The target is a MoaF-like domain-containing protein.

Target sequence: MKSNPFEGKSAEIKFDSGLQFRIDFLPDNQLRWTSIREEDAGATDVESIHFEEYPGGIYSIDWVEESGLCVSYTVDVPNNYVKSFMTFTDENYRGGRRPFTHEGPFHFITENS

Starting binder sequence: MDEYEKEIQDRYNKLMAKEEIKSDDAFSFAFRAIDIVEEHLEGSKEYIKLLKELLPLLEEIKEKNPKKSLEAGFIIFFLKRLIKKYE

Here is the predicted structure of the unmutated complex.
Amino acid sequence: MKSNPFEGKSAEIKFDSGLQFRIDFLPDNQLRWTSIREEDAGATDVESIHFEEYPGGIYSIDWVEESGLCVSYTVDVPNNYVKSFMTFTDENYRGGRRPFTHEGPFHFITENS
Amino acid sequence: MDEYEKEIQDRYNKLMAKEEIKSDDAFSFAFRAIDIVEEHLEGSKEYIKLLKELLPLLEEIKEKNPKKSLEAGFIIFFLKRLIKKYE
């Protein structure tokens, strides 16, 4: 009942940075990300997300990883696009947090025929 | 030697002299070195060569620290992109 509408779906993201991820949307407002670049050898983890729906098929998906990496996706489902805002721990940057953004195509994967 | 060159060299030497290099120290240096080289030492092949020496260190950290693997991967990506830009 309280599940987000992405639950049970998977998506692929190809960021303009060259980074690529598979995202599996899990029950209880969780997701599993998996890096699908060959050099990352399937690096993966499960995150607890904040999920918010906005008018026009726009979604916000936010989480903080165990390492402290903060990630905020703005997903534009009608246009199959995502923008990501992240912060990394960086003692040399103001507030100790280095911002980074990248963006790219976002597509749900049809695994159930 | 100007202040930026001295900073990157001093921090690099200090980092590589450590008996055990912690991930946070390597990440902090990598980010700072990327900024210095791009913003203040743009085009300096000597410091790009120094940055190349960080790649195997970061790859080892990524392999040995599953909880830090994604963050290390981003830093490795940023480093490779900078190196390729000035190579």

All structures and binding effects described here are computed rather than measured, and would need experiments to confirm them.

Is F77Q, in the binder's fourth helix, expected to raise or lower affinity? It is expected to do neither, so the starting design remains the baseline. Phe77 rests against target Ser17, whereas glutamine only grazes target Arg37 and Glu39. The binder shifts, losing some packing along helix 4 while its Lys22 forms a salt bridge with target Glu66 and its Asp24 backbone hydrogen-bonds to target Ser67. The gains may offset the losses.

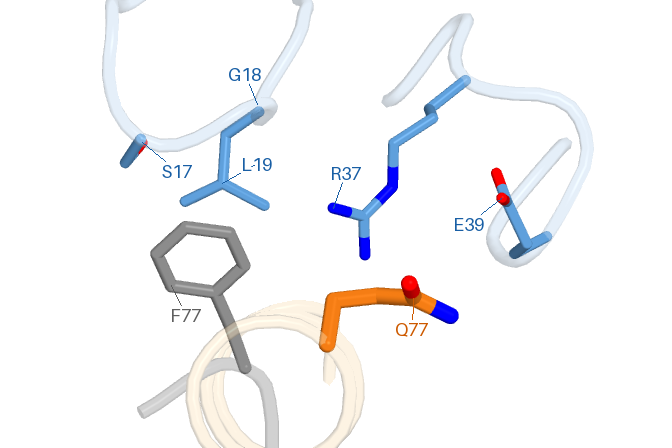
F77Q near target Ser17, Arg37 and Glu39, with the old side chain in gray, the new one in orange and target residues in blue. Dashes in these pictures mark polar contacts in a single prediction; the text goes by what most predictions agree on, which may be fewer bonds.

Suppose F31I is introduced in helix 2. Is binding predicted to drop? Yes, it is. Phe31 lies against target Phe88, Asp90 and Arg98, and with isoleucine the binder cannot be placed reliably. Both side chains are hydrophobic, but a shorter, branched one probably cannot cover the same surface as a flat ring.

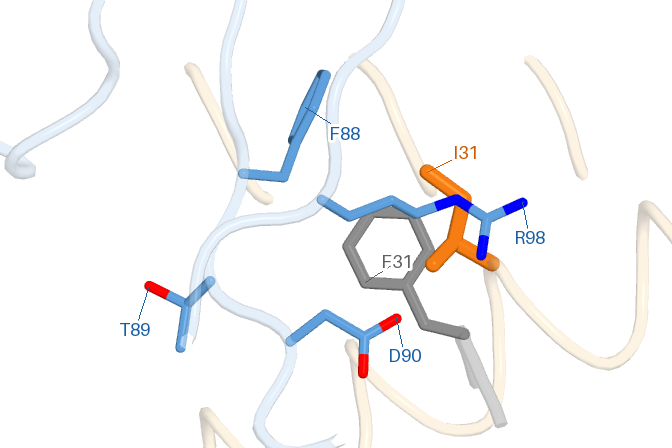
F31I beside target Phe88, Asp90 and Arg98.

For predicted binding, is the F31D variant an improvement or a regression from the baseline? A regression, again with an uncertain binding mode. Aspartate could in principle pair with target Arg98, but it gives up the ring and would bring a negative charge near target Asp90.

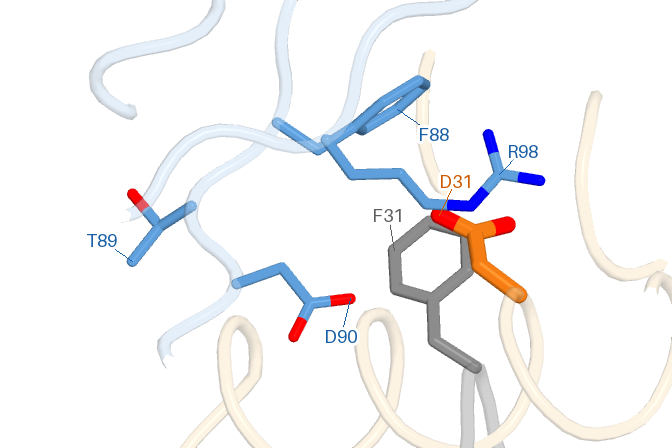
F31D beside target Phe88, Asp90 and Arg98.

Does computed binding rise after R32F in helix 2 together with K67A in helix 4? No, it stays flat, and neither mutation is kept. Binder position 32 only brushes target Asn92 with either side chain. Ala67 gives up the lysine's packing and salt bridge with target Glu66, while other contacts come and go, including new packing between binder Asp24 and target Thr89. That salt bridge seems dispensable, at least in this combination.

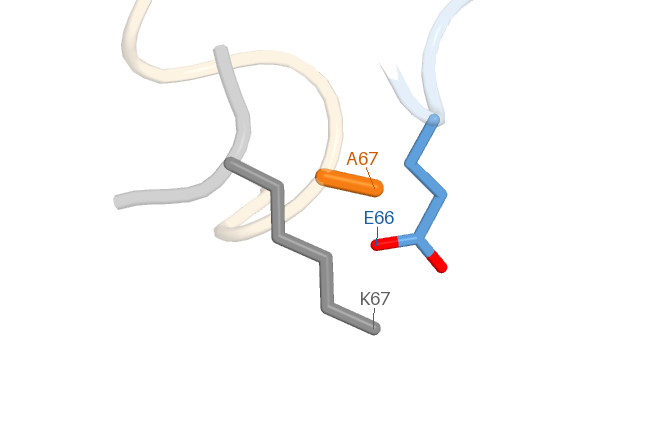
K67A beside target Glu66.

Should we expect F31E to enhance affinity or reduce it? The prediction is a reduction, with no dependable placement of the binder. Glutamate reaches farther than aspartate but still offers no flat face to target Phe88 and Arg98. Since hydrophobic and acidic replacements alike fall short, loss of the aromatic ring is the likeliest shared cause.

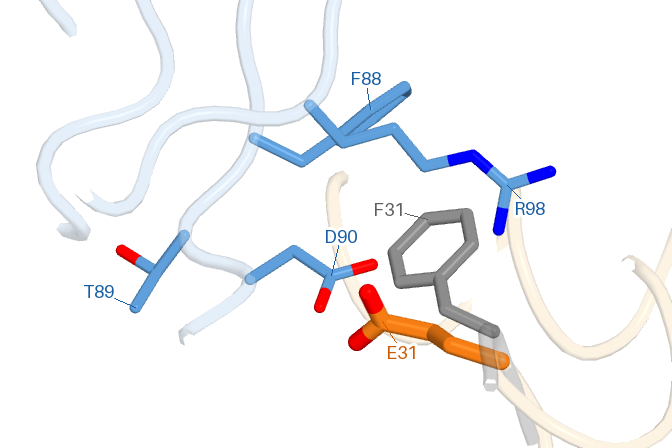
F31E beside target Phe88, Asp90 and Arg98.

Assume G43Q is made in a binder loop. Is binding predicted to weaken? Yes. Gly43 has no lasting contact with the target, and the variant's bound position is uncertain, so contacts offer no explanation. Glycine allows backbone angles that other residues find costly, and this loop may need them.

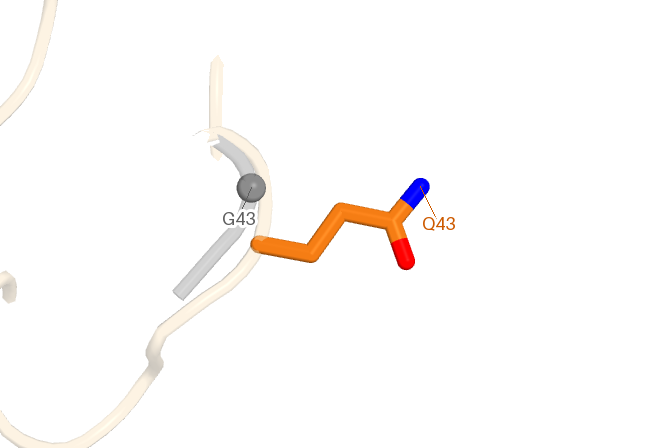
G43Q, with no target residue close enough to be drawn.

Is S28T, in helix 2, a step forward or back for modelled binding? A step forward, and it becomes the baseline. Ser28 hydrogen-bonds to target Glu91; threonine bonds to that residue's backbone and also packs against it, plausibly helped by its extra methyl group. Binder Asp24 and Glu71 gain packing and hydrogen bonds, respectively, with target Thr89. The closer fit to this region appears to outweigh the loss of salt bridges from binder Lys62 and Lys80 to target Asp40 and Glu39.

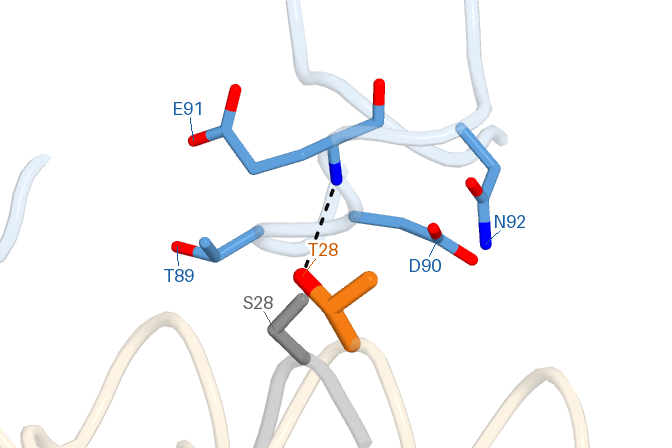
S28T near target Thr89, Asp90, Glu91 and Asn92.

Does predicted binding increase with R81K in helix 4? No, it holds level, and the baseline keeps arginine. Both side chains are long and positively charged, and both donate a hydrogen bond to the backbone of target Ser17, which probably makes them interchangeable here.

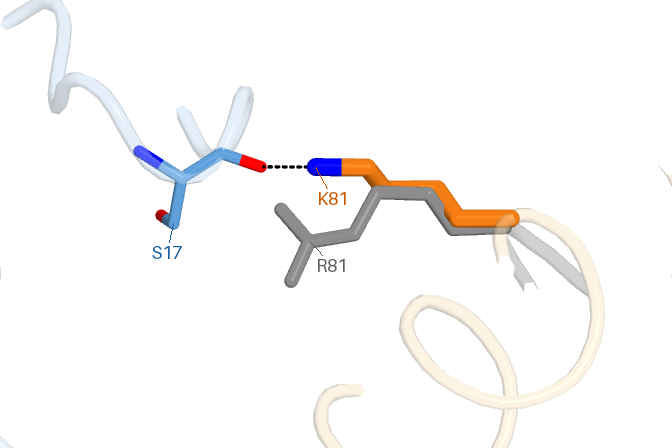
R81K beside target Ser17.

Is D35M, in helix 2, expected to help affinity or hurt it? It is expected to hurt. Asp35 forms a salt bridge with target Arg98, which uncharged methionine cannot do, and the variant has no well-defined place on the target. This suggests that the charge pair helps hold helix 2 in position.

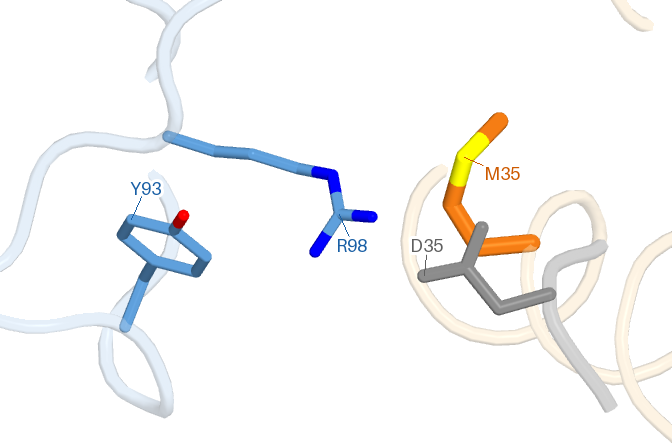
D35M near target Tyr93 and Arg98.

Imagine L70H in helix 4. Is binding predicted to fall? No, it is predicted to rise, and the mutation joins S28T in the baseline. Leucine and histidine both lie against target Trp33, so the contacts alone do not explain the gain. A flat, partly polar ring may suit the tryptophan and its surroundings better than a branched hydrocarbon.

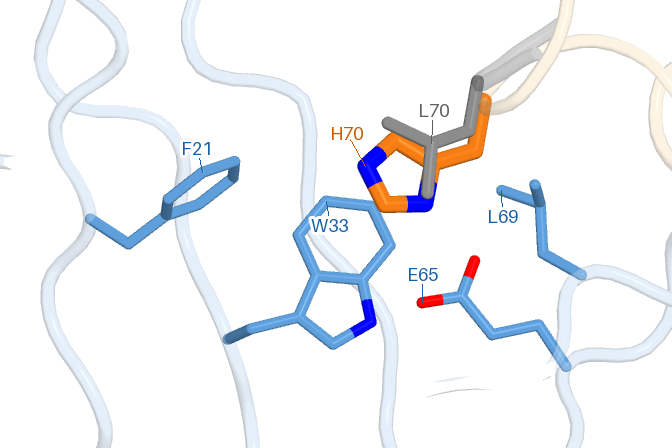
L70H among target Phe21, Trp33, Glu65 and Leu69.

Take K49E in helix 3 with F74M in helix 4. Is predicted binding better or worse than the baseline's? Better, and both mutations are carried forward. Binder position 49 makes no persistent target contact before or after. Phe74 touches target Leu19, Phe21, Leu69, Met86 and Phe88, and methionine retains Leu19, Leu69 and Phe88. Meanwhile, binder Phe27 settles against target Thr89, binder Ile75 meets target Phe88, and binder Lys67 forms a salt bridge with target Glu66. Flexible methionine may let its neighbors seat better, but its effect cannot be separated from that of the charge reversal.

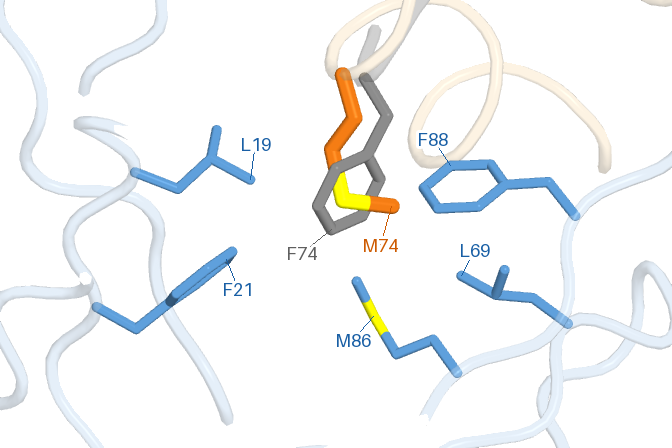
F74M among target Leu19, Phe21, Leu69, Met86 and Phe88.

Does modelled binding strengthen after R11I in helix 1 and D24L in helix 2? No, it falls sharply, and the baseline stands. Arg11 only skims target Asn92, while Asp24 packs against target Thr89 and lies near the like charge of target Glu91. Removing that repulsion might seem helpful, yet the variant cannot be positioned with confidence. Hydrophobic side chains may suit this polar stretch of the target poorly, though either mutation could be responsible.

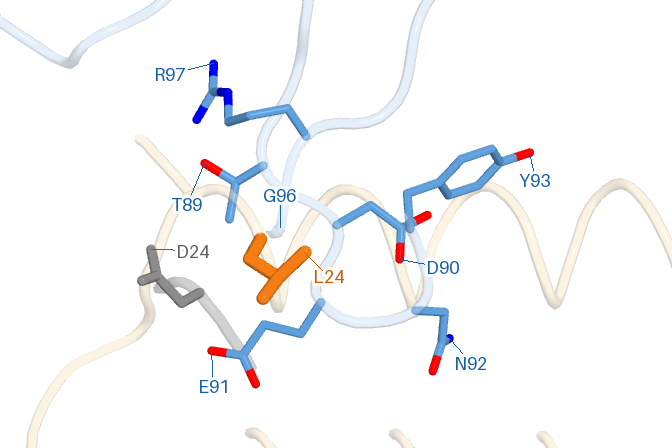
D24L, with the variant laid onto the earlier design's pose, near target Thr89, Asp90, Glu91 and Asn92.

Are H70V and R81H, together in helix 4, expected to enhance or reduce affinity? They are expected to reduce it, and both are set aside. In the current baseline, His70 lies against target Phe21 and Trp33 and hydrogen-bonds to target Glu65; valine keeps only the Trp33 contact. His81, shorter than arginine, loses the bond to the backbone of target Ser17. The salt bridges of binder Lys62 and Lys67 also disappear, as does the contact between binder Met74 and target Leu19. Both mutations remove a polar anchor, so both may contribute.

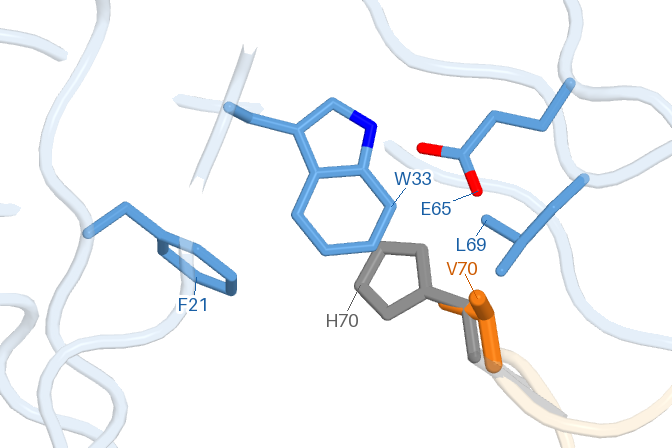
H70V among target Phe21, Trp33, Glu65 and Leu69.

Suppose R11Y, F29A and R81K arrive together, in helices 1, 2 and 4. Is binding predicted to drop? No, it is predicted to improve, and all three enter the baseline. Tyr11 hydrogen-bonds to target Asn92, which arginine hardly reaches. Binder position 29 has no stable target contact in either form, Lys81 preserves the bond to the backbone of target Ser17, and binder Met74 loses touch with target Leu69. Since R81K alone is neutral on an earlier baseline, the tyrosine's new bond is an attractive explanation, but an indirect effect of F29A remains possible.

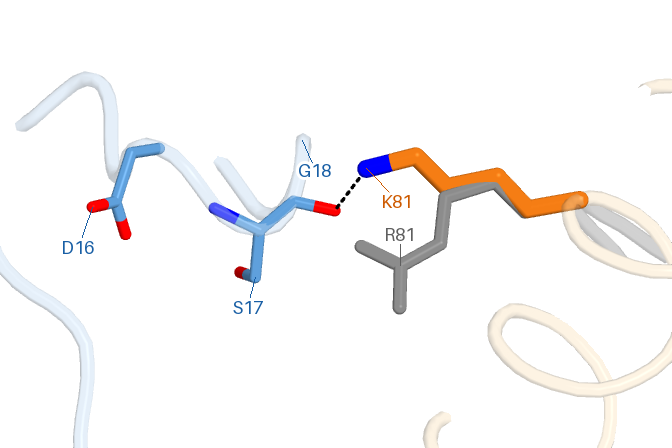
R81K near target Asp16, Ser17 and Gly18.

Is the L79I variant a gain or a loss in computed binding? Neither; it is on par with the baseline and is not kept. This helix 4 position does not consistently touch the target with either residue, and the exchange preserves size and hydrophobicity, so the interface probably changes little.

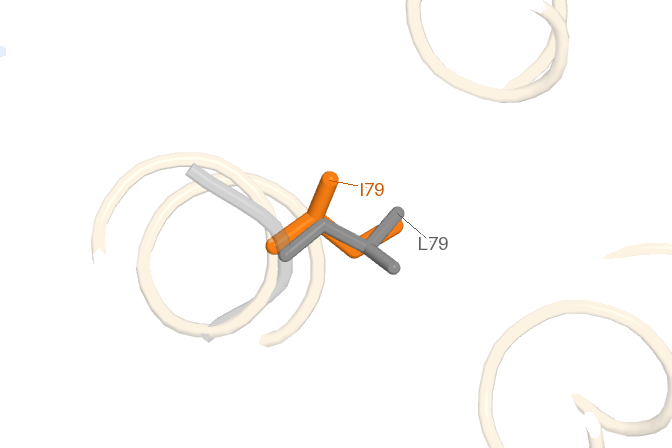
L79I, with no target residue close enough to be drawn.

Does predicted binding go up after F78Y in helix 4? No, it goes down, so phenylalanine stays. Phe78 nestles against target Leu19, Phe88 and Phe100, whereas tyrosine keeps only Phe100. Binder Asp25 also comes near the like charge of target Glu91. A hydroxyl is costly to bury without a hydrogen-bond partner, and it may push the ring away from this hydrophobic patch.

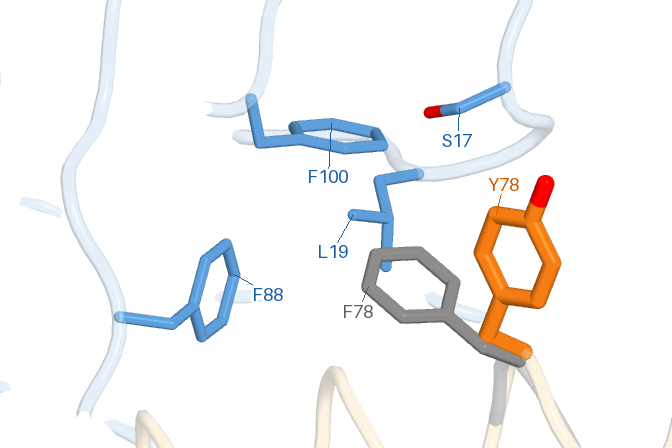
F78Y among target Ser17, Leu19, Phe88 and Phe100.

Would K68F, in helix 4, be expected to strengthen or weaken affinity? It is expected to do neither, and the baseline is unchanged. Lys68 scarcely reaches target Ser67, while phenylalanine packs against it. Binder Lys67 and Glu71 also engage that serine, but Lys67 loses its salt bridge to target Glu66, and binder Asp25 approaches the negative charge of target Glu91. The changes appear to cancel.

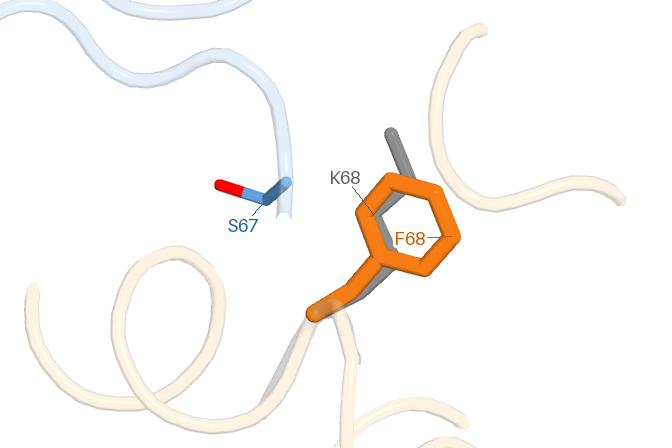
K68F beside target Ser67.

Assume S23P is introduced in helix 2. Is binding predicted to decline? No, it is predicted to stay level, and serine remains. Neither residue makes a sustained contact with the target. Proline often disrupts helices, but this position is at the start of one, where it is usually tolerated.

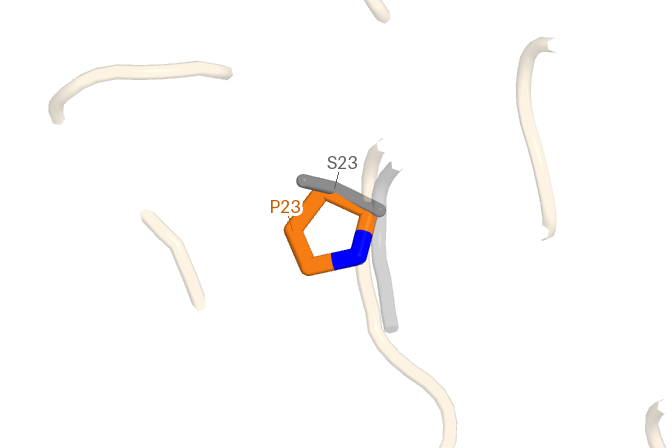
S23P, with no target residue close enough to be drawn.

The best design overall therefore carries R11Y, S28T, F29A, K49E, L70H, F74M and R81K. It is predicted to bind far better than the starting design, and its interface is modelled with confidence.

Final binder sequence: MDEYEKEIQDYYNKLMAKEEIKSDDAFTAAFRAIDIVEEHLEGSKEYIELLKELLPLLEEIKEKNPKKSHEAGMIIFFLKKLIKKYE

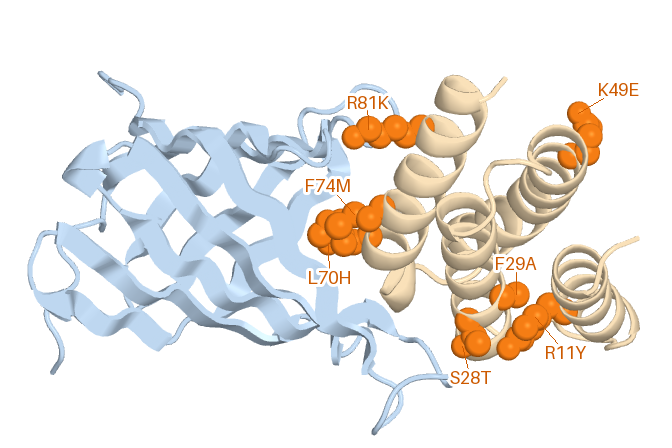
The whole final complex, with the target in pale blue, the binder in pale orange and the side chains that differ from the start as orange spheres.

What, then, does this target want from a binder? The predictions favor hydrophobic side chains over its strand residues Leu19, Phe88 and Phe100, a surface covered by binder Met74, Ile75, Phe77 and Phe78. They favor phenylalanine at binder position 31, against target Phe88, Asp90 and Arg98, with an acidic residue at binder position 35 to pair with the same arginine. At binder position 70 they favor histidine, whose ring can both pack against target Phe21 and Trp33 and hydrogen-bond to target Glu65.

Around that center, the favored side chains offer hydrogen bonds: binder Thr28 to the backbone of target Glu91, binder Glu71 to target Thr89, and lysine or arginine at binder position 81 to the backbone of target Ser17. Binder Tyr11, bonded to target Asn92, fits this pattern, although it is only ever introduced alongside other mutations, as is Met74. Binder positions 23, 68, 77 and 79 tolerate the replacements tried, without predicted benefit.

The predictions argue against replacing the binder's Phe31 with isoleucine or an acid, exchanging its Asp35 for an uncharged methionine, adding a hydroxyl to its Phe78, or putting glutamine in place of its loop Gly43. They also disfavor H70V combined with R81H and, most strongly, R11I combined with D24L, which places hydrophobic side chains beside the target's polar loop around Glu91 and Asn92.